The surface this binder covered on its target, a DUF4440 domain-containing protein from the Terrabacteria group, was a largely hydrophobic patch of strands and helix, bordered by polar and charged loops. The 64-residue minibinder laid its first helix across the patch and reached one edge with its N-terminal tail. All structures and binding effects described here were computed, and confirming them would take experiments.

Target sequence: MNNSVEEVREVLERYIKGTYTADIPMLESVFHIEARMTGYLGDQLLIGTPAPFIEDMGSQASMKEQGIPYQAEVRDVEVNGSVAKATVHETGFRGSAELVDHFHLLCENGEWKIISKTFTTIG

Starting binder: FKFPPLGDFDWAQPMRYFSLAMQAKASDDPEDQEGLARLERIRSLEEFEAAEREIRARRAARRQ

Co-folded model of the target and the binder:
């Protein structure tokens, strides 16, 4: 496993931890300033940026503080030069939601950042 | 999962609605089931904001 794959995986692990703990600076740190976040929450298409998601994470006690059994797994990491993709599968988001997130990342000035999250709820 | 017919729902409100609804759906607490039913009946931003405040306040009170 090369060093870049581990770097990308680490970024996604920070995304997962930041989500679980509602660590706003950590969540802000994984996204590129120009990142887009687009997908489906049930029947609602959302097209935008990470900001509404990050704000929602900070809007109440974290899932960790509430003892919510959120789990997530990083899958399918693929790196080609300075671009990458990966998938995160989430269960127990806010207690009952299952999601799949498709990420694209890029490396800029030696830092890997998420440039795109395309997601859907499952079920 | 289906959102209520809200028309002019802001970006932030769909995300916050989803979070409140999913967490209520996962709970056996009668107050959370009442909150979920209330969320399913909202028809305006004003109604959502009122429901959001009450649901969060009830949860905060239970954690204390």
């Amino acid at each position: 496993m090369n060093n870049s794959v581990e770097e990308v995986r680490e970024v996604l692990e920070r995304y997962i931890k930041g989500t679980y703990t509602a660590d706003i600076p950590m969540l802000e740190s994984v996204f590129h300033i120009e990142a887009r976040m687009t997908g489906y929450l049930g029947d609602q298409l959302l097209i935008g940026t990470p900001a509404p998601f990050i704000e929602d994470m900070g809007s109440q006690a974290s899932m960790k503080e509430q003892g919510i059994p959120y789990q997530a797994e990083v899958r399918d990491v693929e790196v080609n030069g300075s671009v990458a993709k990966a998938t995160v599968h989430e269960t127990g988001f806010r207690g009952s939601a299952e999601l799949v997130d498709h990420f694209h990342l890029l490396c800029e000035n030696g830092e890997w950042k998420i440039i795109s999250k395309t997601f859907t709820t499952i079920g | 999962f289906k959102f209520p017919p809200l028309g002019d729902f802001d970006w932030a409100q769909p995300m916050r609605y989803f979070s409140l609804a999913m967490q209520a759906k996962a709970s056996d607490d009668p107050e959370d089931q009442e909150g979920l039913a209330r969320l399913e009946r909202i028809r305006s931003l004003e109604e959502f904001e009122a429901a959001e405040r009450e649901i969060r306040a009830r949860r905060a009170a239970r954690r204390q």

## Round 1: F1Y, F18Y, R63K

Binder Phe1 touched target Gly42 and Asp43, Phe18 sat against target Leu41, Phe93, Ala97 and Thr121, and Arg63 only grazed the surface. Together, the edits were a predicted loss for binding and were dropped. Tyr1 gave up target Gly42 while adding a backbone hydrogen bond to Gly123, and Tyr18 lost target Phe93. A hydroxyl may suit that greasy spot poorly, though F18Y was not tested alone.

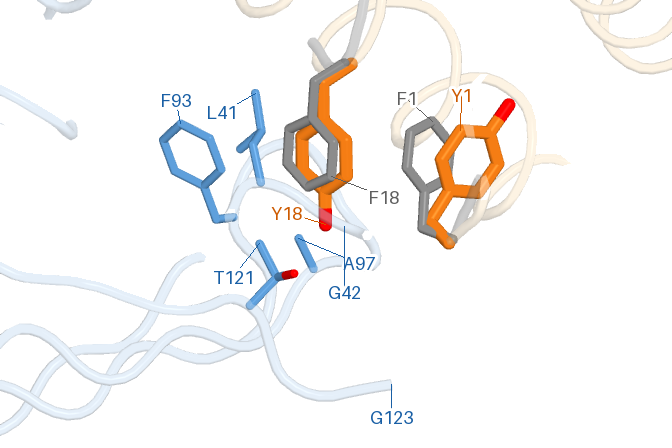
F18Y and F1Y, with old side chains in gray, new ones in orange, and target residues including Leu41, Gly42 and Phe93 in blue. In every panel, a dashed line is a polar contact in that particular model; some don't hold up in repeat predictions, and the text doesn't count them.

## Round 2: W11F

Trp11, in the binder's first helix, had no stable contact with the target. The bottom line on W11F was essentially unaffected binding in the prediction, so it was not kept. The smaller ring reached target Leu46, apparently too modest an addition to matter.

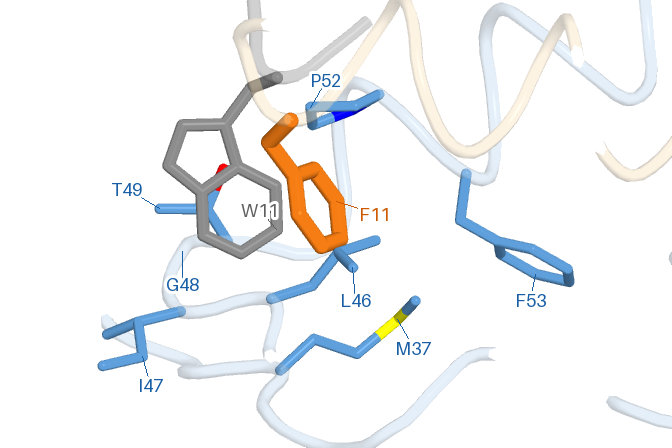
W11F beside target Met37, Leu46, Ile47 and Pro52.

## Round 3: M15F

Binder Met15 rested against target Leu41, Phe53 and Asp56. The computed verdict on M15F was inconsequential, and methionine stayed. Phenylalanine kept those partners and added target Met37, Leu46, Pro52 and Phe119, so the broader contact alone did not explain the result.

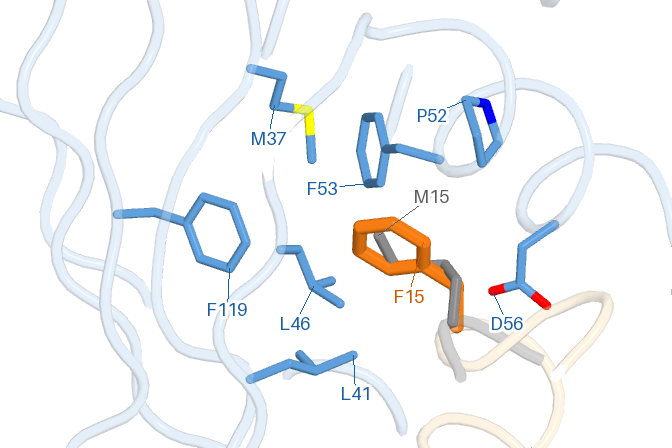
M15F among target Met37, Leu41, Phe53 and Asp56.

## Round 4: F1V, F3R, S19T

In the binder's tail, Phe1 met target Gly42 and Asp43, while Phe3 lay against target Leu41 and Gln44. Binder Ser19 hydrogen-bonded to target Asp56 and Arg94. The variant's predicted grip loosened sharply, and it was discarded. Thr19 preserved serine's bonds, but Val1 came away and Arg3 only brushed target Leu41. Losing the tail's aromatic rings was the likelier cause.

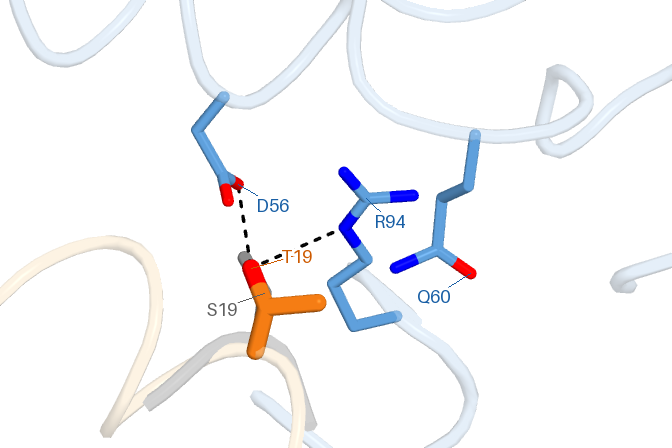
S19T with target Asp56, Gln60 and Arg94.

## Round 5: W11H, P14I, E40R

Of these binder residues, only Pro14 had a steady partner, target Leu46. The combination was binding-neutral in the prediction, leaving the starting design in place. His11 reached target Leu46, Ile47 and Pro52, Ile14 added target Gln44, and Arg40 stayed off the interface. Binder Phe1 lost target Gly42, which may have offset some of the gains.

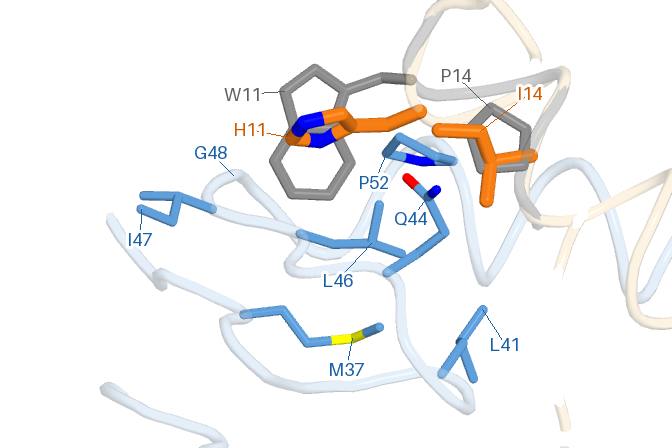
W11H and P14I near target Gln44, Leu46, Ile47 and Pro52.

## Round 6: P14Y

Binder Pro14, next to target Leu46, was now edited alone. The bottom line on P14Y was improved predicted binding, making this the best design so far. Tyr14 lay against target Leu46 and Gln44 and hydrogen-bonded to the latter, while binder Trp11 gained target Met37 and Phe119. A ring with a polar tip plausibly suited this mixed surface. Removing a helical proline seemed insufficient by itself, since the variant containing isoleucine had been neutral.

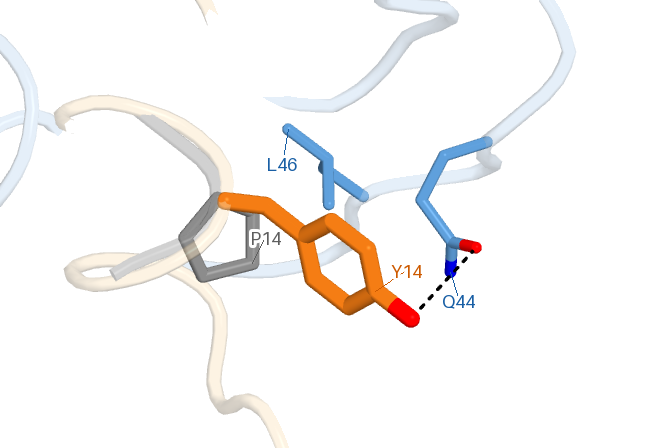
P14Y with target Gln44 and Leu46.

## Round 7: W11F, M15F, Q23E

Binder Trp11 now touched target Met37, Leu46, Ile47, Pro52 and Phe119, and Met15 touched target Phe53, Asp56 and Phe93. Binder Gln23 leaned on target Ile68 and hydrogen-bonded to Gln66 and the Arg94 backbone. The computed verdict was beneficial, and all three edits were carried forward.

Phe11 added target Gly48, Phe15 added target Leu41, and Glu23 kept glutamine's contacts while forming a salt bridge with target Arg94. That charge pairing was an appealing explanation, as each phenylalanine had been neutral alone. Those tests lacked Tyr14, however, so no single edit could take the credit.

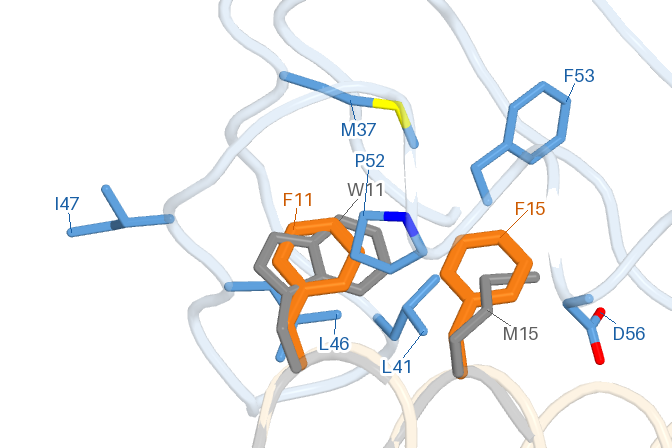
W11F and M15F among target Met37, Leu41, Leu46, Pro52 and Phe53.

## Round 8: F15L, K25G, R56K

Binder Phe15 contacted target Leu41, Phe53, Asp56 and Phe93, and Lys25 skimmed target Ser96. Binder Arg56 made a salt bridge with target Asp56 and a hydrogen bond to Ser59. The modelled grip loosened greatly, and the edits were rejected. Leu15 lost target Leu41 and Phe93, Lys56 lost both polar links, and Gly25 had no stable partner. Any of these could have contributed, as could glycine's tendency to destabilize helices.

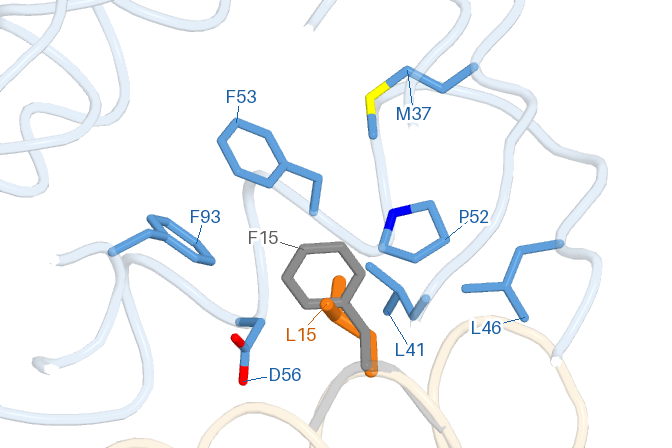
F15L with target Leu41, Phe53, Asp56 and Phe93.

## Round 9: F1T, F15Y, R16Y

Binder Phe1 touched target Gly42, Phe15 occupied the patch around target Phe53, and Arg16 touched target Asp56. The set was a predicted loss for binding and was not kept. Tyr15 retained its contacts and added target Met37, and Tyr16 moved to target Gln60. Thr1 disengaged, and binder Phe3 left target Leu41 and Gln44. New backbone bonds along the tail perhaps could not replace that packing.

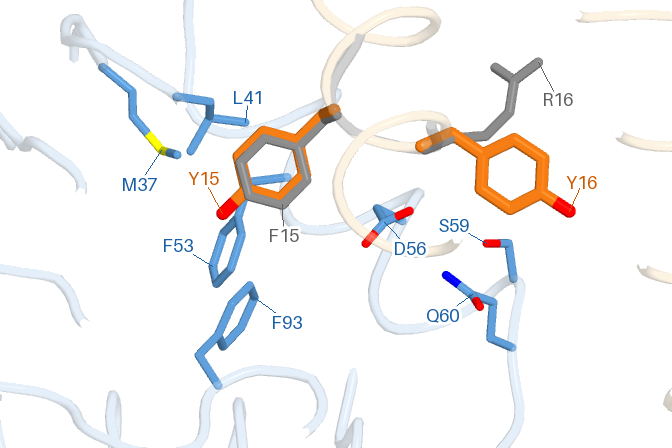
F15Y and R16Y near target Met37, Phe53, Asp56 and Gln60.

## Round 10: F3Y

Binder Phe3 lay against target Leu41 and Gln44. The bottom line on adding a hydroxyl was poorer predicted binding, so phenylalanine stayed. Tyr3 traded target Gln44 for Gly42, and binder Tyr14 lost its hydrogen bond to that same glutamine. The tail's ring may help hold this edge of the interface in shape.

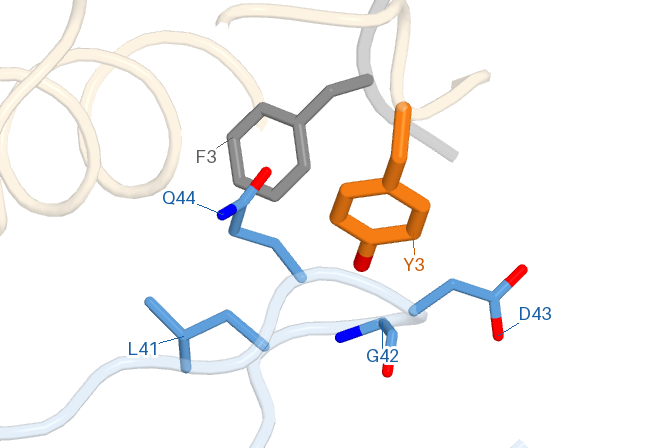
F3Y beside target Leu41, Gly42, Asp43 and Gln44.

## Round 11: F11M

Binder Phe11 covered target Met37, Leu46, Ile47, Gly48, Pro52 and Phe119. The predicted verdict on F11M was inconsequential, and Phe11 remained. Methionine held only target Met37, Leu46 and Pro52, while binder Phe15 shifted toward the first two. The neighboring hydrophobic side chains seemed able to share the job.

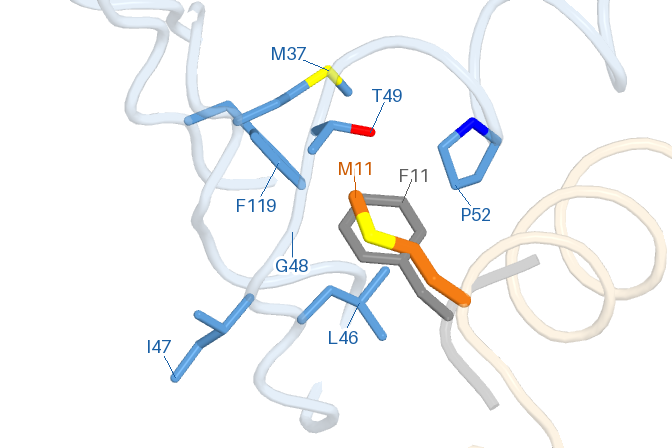
F11M with target Met37, Leu46, Pro52 and Phe119.

## Round 12: M22L

Binder Met22 nestled against target Arg94 and Ala97, with a backbone hydrogen bond to Ser96. With leucine, the predicted grip loosened drastically, so Met22 stayed. Leu22 kept those contacts and added target Phe93, but binder Phe18 lost target Ala97 and binder Arg16 lost target Asp56. The branched side chain may have crowded a spot that flexible methionine fitted, though the contacts hardly explained so large a drop.

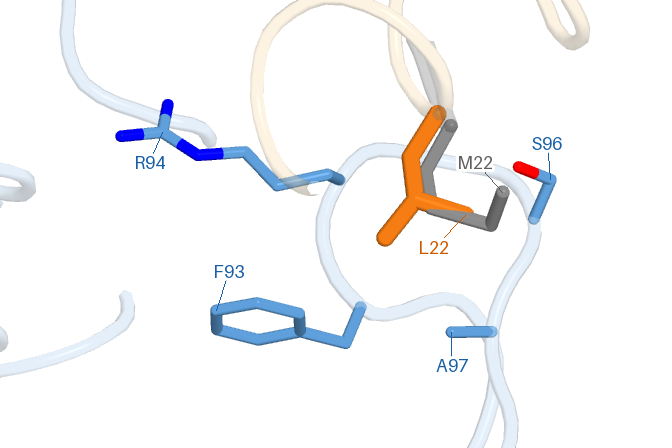
M22L among target Phe93, Arg94, Ser96 and Ala97.

## Round 13: F1N, Y14S, E23H

Binder Phe1 touched target Gly42, Tyr14 engaged target Gln44 and Leu46, and Glu23 met target Gln66, Ile68 and Arg94. These edits were a large predicted loss for binding and were discarded. Asn1 detached, Ser14 still bonded to target Gln44 but no longer lay against it, and His23 lost the salt bridge and target Ile68. The surviving hydrogen bonds apparently could not make up for lost packing and charge.

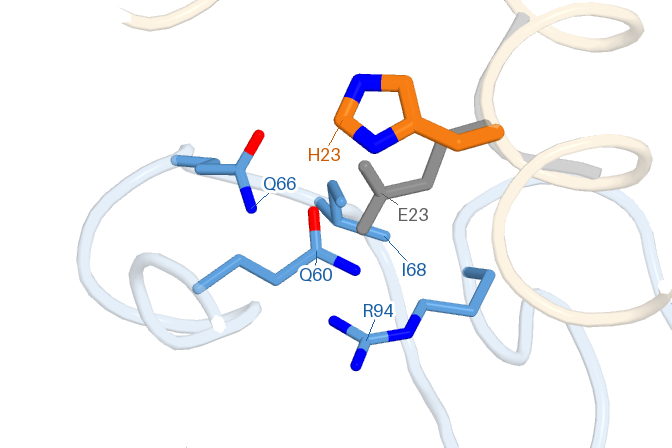
E23H with target Gln60, Gln66, Ile68 and Arg94.

## Round 14: A24L

Ala24, in the binder's first helix, had no steady target partner. The bottom line on A24L was improved computed binding, and it joined the best design so far. Leu24 made no stable target contact either, so the interface offered no explanation. It may have steadied the binder's own fold.

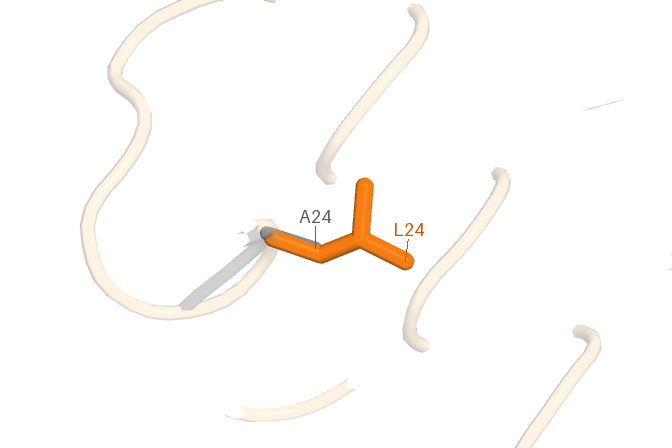
A24L, with no target residue near enough to be drawn.

## Round 15: Y14E, M22H, E23L

Binder Tyr14 held target Gln44 and Leu46, while Met22 and Glu23 both met target Arg94. The computed verdict was severely detrimental, and nothing was kept. The variant could not be placed reliably on the target, leaving its contacts unknown. Making two packing residues more polar while removing the salt bridge plausibly undermined both ends of the helix.

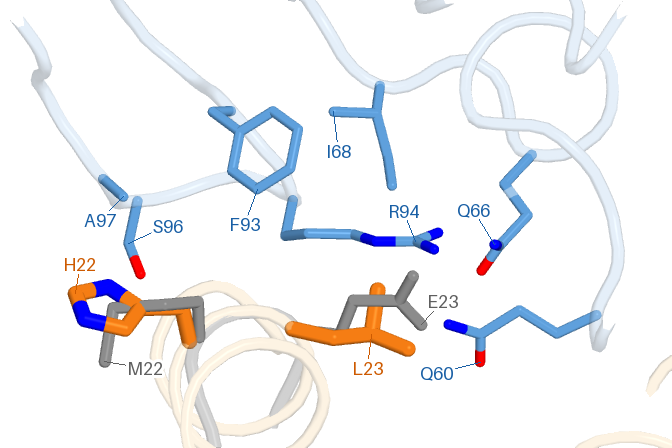
M22H and E23L, laid onto the earlier design's pose, near target Gln66, Ile68, Arg94 and Ala97.

## Round 16: F3W, E23P, R63W

Binder Phe3 touched target Leu41 and Gln44, Glu23 bonded to target Gln66 and Arg94, and Arg63 brushed target Ala61 and Gln66. The expected grip became far looser, and the variant was dropped. Trp63 settled against arginine's former neighbors, but Trp3 exchanged target Gln44 for Gly42, and Pro23 merely touched target Arg94. Proline lacks glutamate's charge and distorts helices, making it a likely contributor.

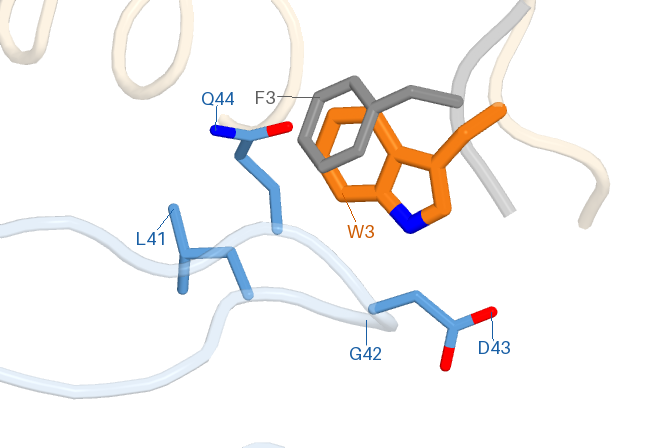
F3W beside target Leu41, Gly42 and Gln44.

## Round 17: F3P

Binder Phe3, against target Leu41 and Gln44, became proline. F3P was a predicted loss for binding and was set aside. Pro3 made no lasting contact, and the hydrogen bonds from binder Phe1 to target Asp43 and binder Tyr14 to target Gln44 disappeared. This again suggested that Phe3 anchored its neighbors.

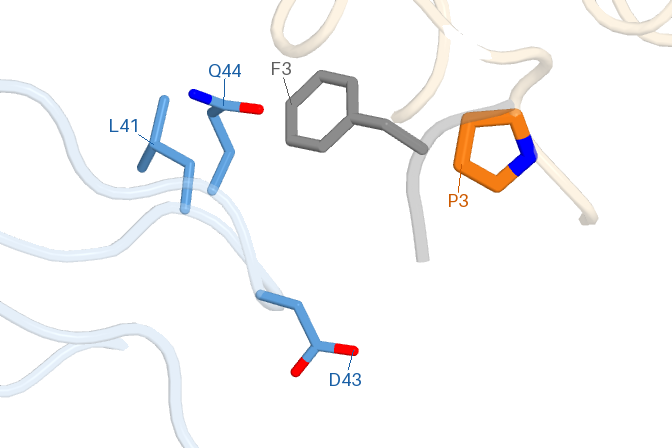
F3P with target Leu41, Asp43 and Gln44.

## Round 18: K2N

Binder Lys2 only grazed target Asp43. The bottom line on K2N was practically unchanged predicted binding, so lysine stayed. Asn2 made fuller contact with that aspartate, while binder Phe18 lost target Phe93. This side chain probably mattered less than the rings flanking it.

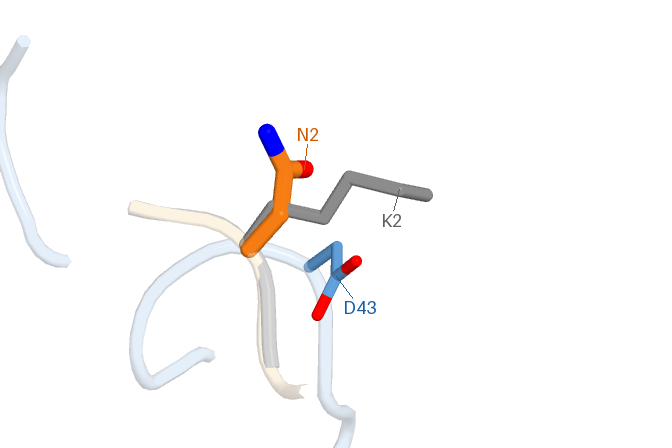
K2N next to target Asp43.

## Round 19: F15M, S19A, E23A

Binder Phe15 spanned target Met37, Leu41, Phe53, Asp56 and Phe93. Ser19 bonded to target Asp56 and Arg94, and Glu23 to target Gln66 and Arg94. The computed verdict was strongly detrimental, and the edits were dropped. Met15 retained only target Phe53 and Asp56, and the alanines lost every polar link except the backbone bond from position 23. Stripping that network probably hurt, though binder Phe3 also shifted off its usual partners.

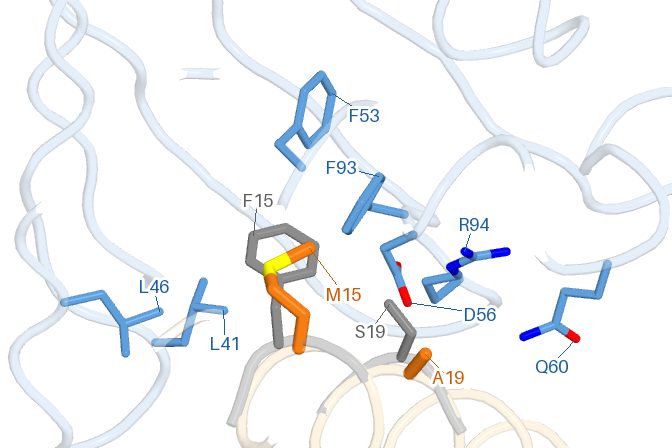
F15M and S19A among target Leu41, Phe53, Asp56, Phe93 and Arg94.

## The final design

The best design overall came from round 14. It carried W11F, P14Y, M15F, Q23E and A24L, had a confidently modelled interface, and was predicted to bind far better than the start.

Final binder: FKFPPLGDFDFAQYFRYFSLAMELKASDDPEDQEGLARLERIRSLEEFEAAEREIRARRAARRQ

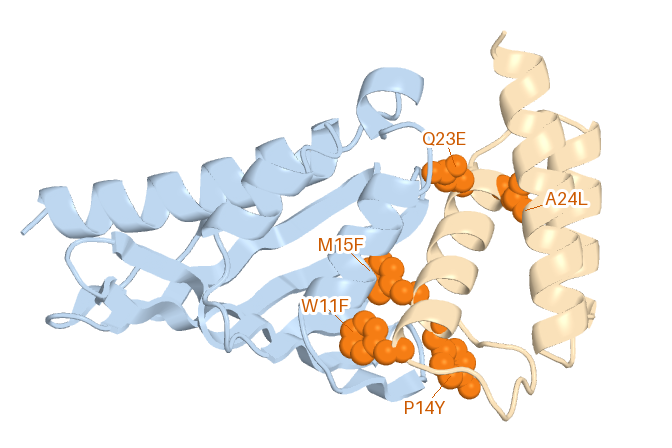
The whole final complex, with the target in pale blue, the binder in pale orange, and side chains that differ from the start as orange spheres.

## What this target wants

The predictions favored a helix with a hydrophobic face: phenylalanines at binder positions 11, 15 and 18, covering target Met37, Leu41, Leu46, Phe53 and Phe93. Methionine served about as well at 11 and, in the starting design, at 15. At 22, it was strongly preferred to leucine.

Around that core, they favored matched polar partners: binder Tyr14 for target Gln44, a small hydroxyl side chain at 19 for target Asp56 and Arg94, and glutamate at 23 for target Gln66 and Arg94. The evidence for 19 and 23 came only from combined edits. Binder Leu24 helped without a steady target contact.

The predictions argued against disturbing the binder's aromatic tail. Tyrosine and proline each fared worse than Phe3, and every variant that replaced Phe1 fell behind, though always alongside other edits. They also disfavored combinations that removed the charge at 23 or introduced glycine or proline near that end of the binding helix.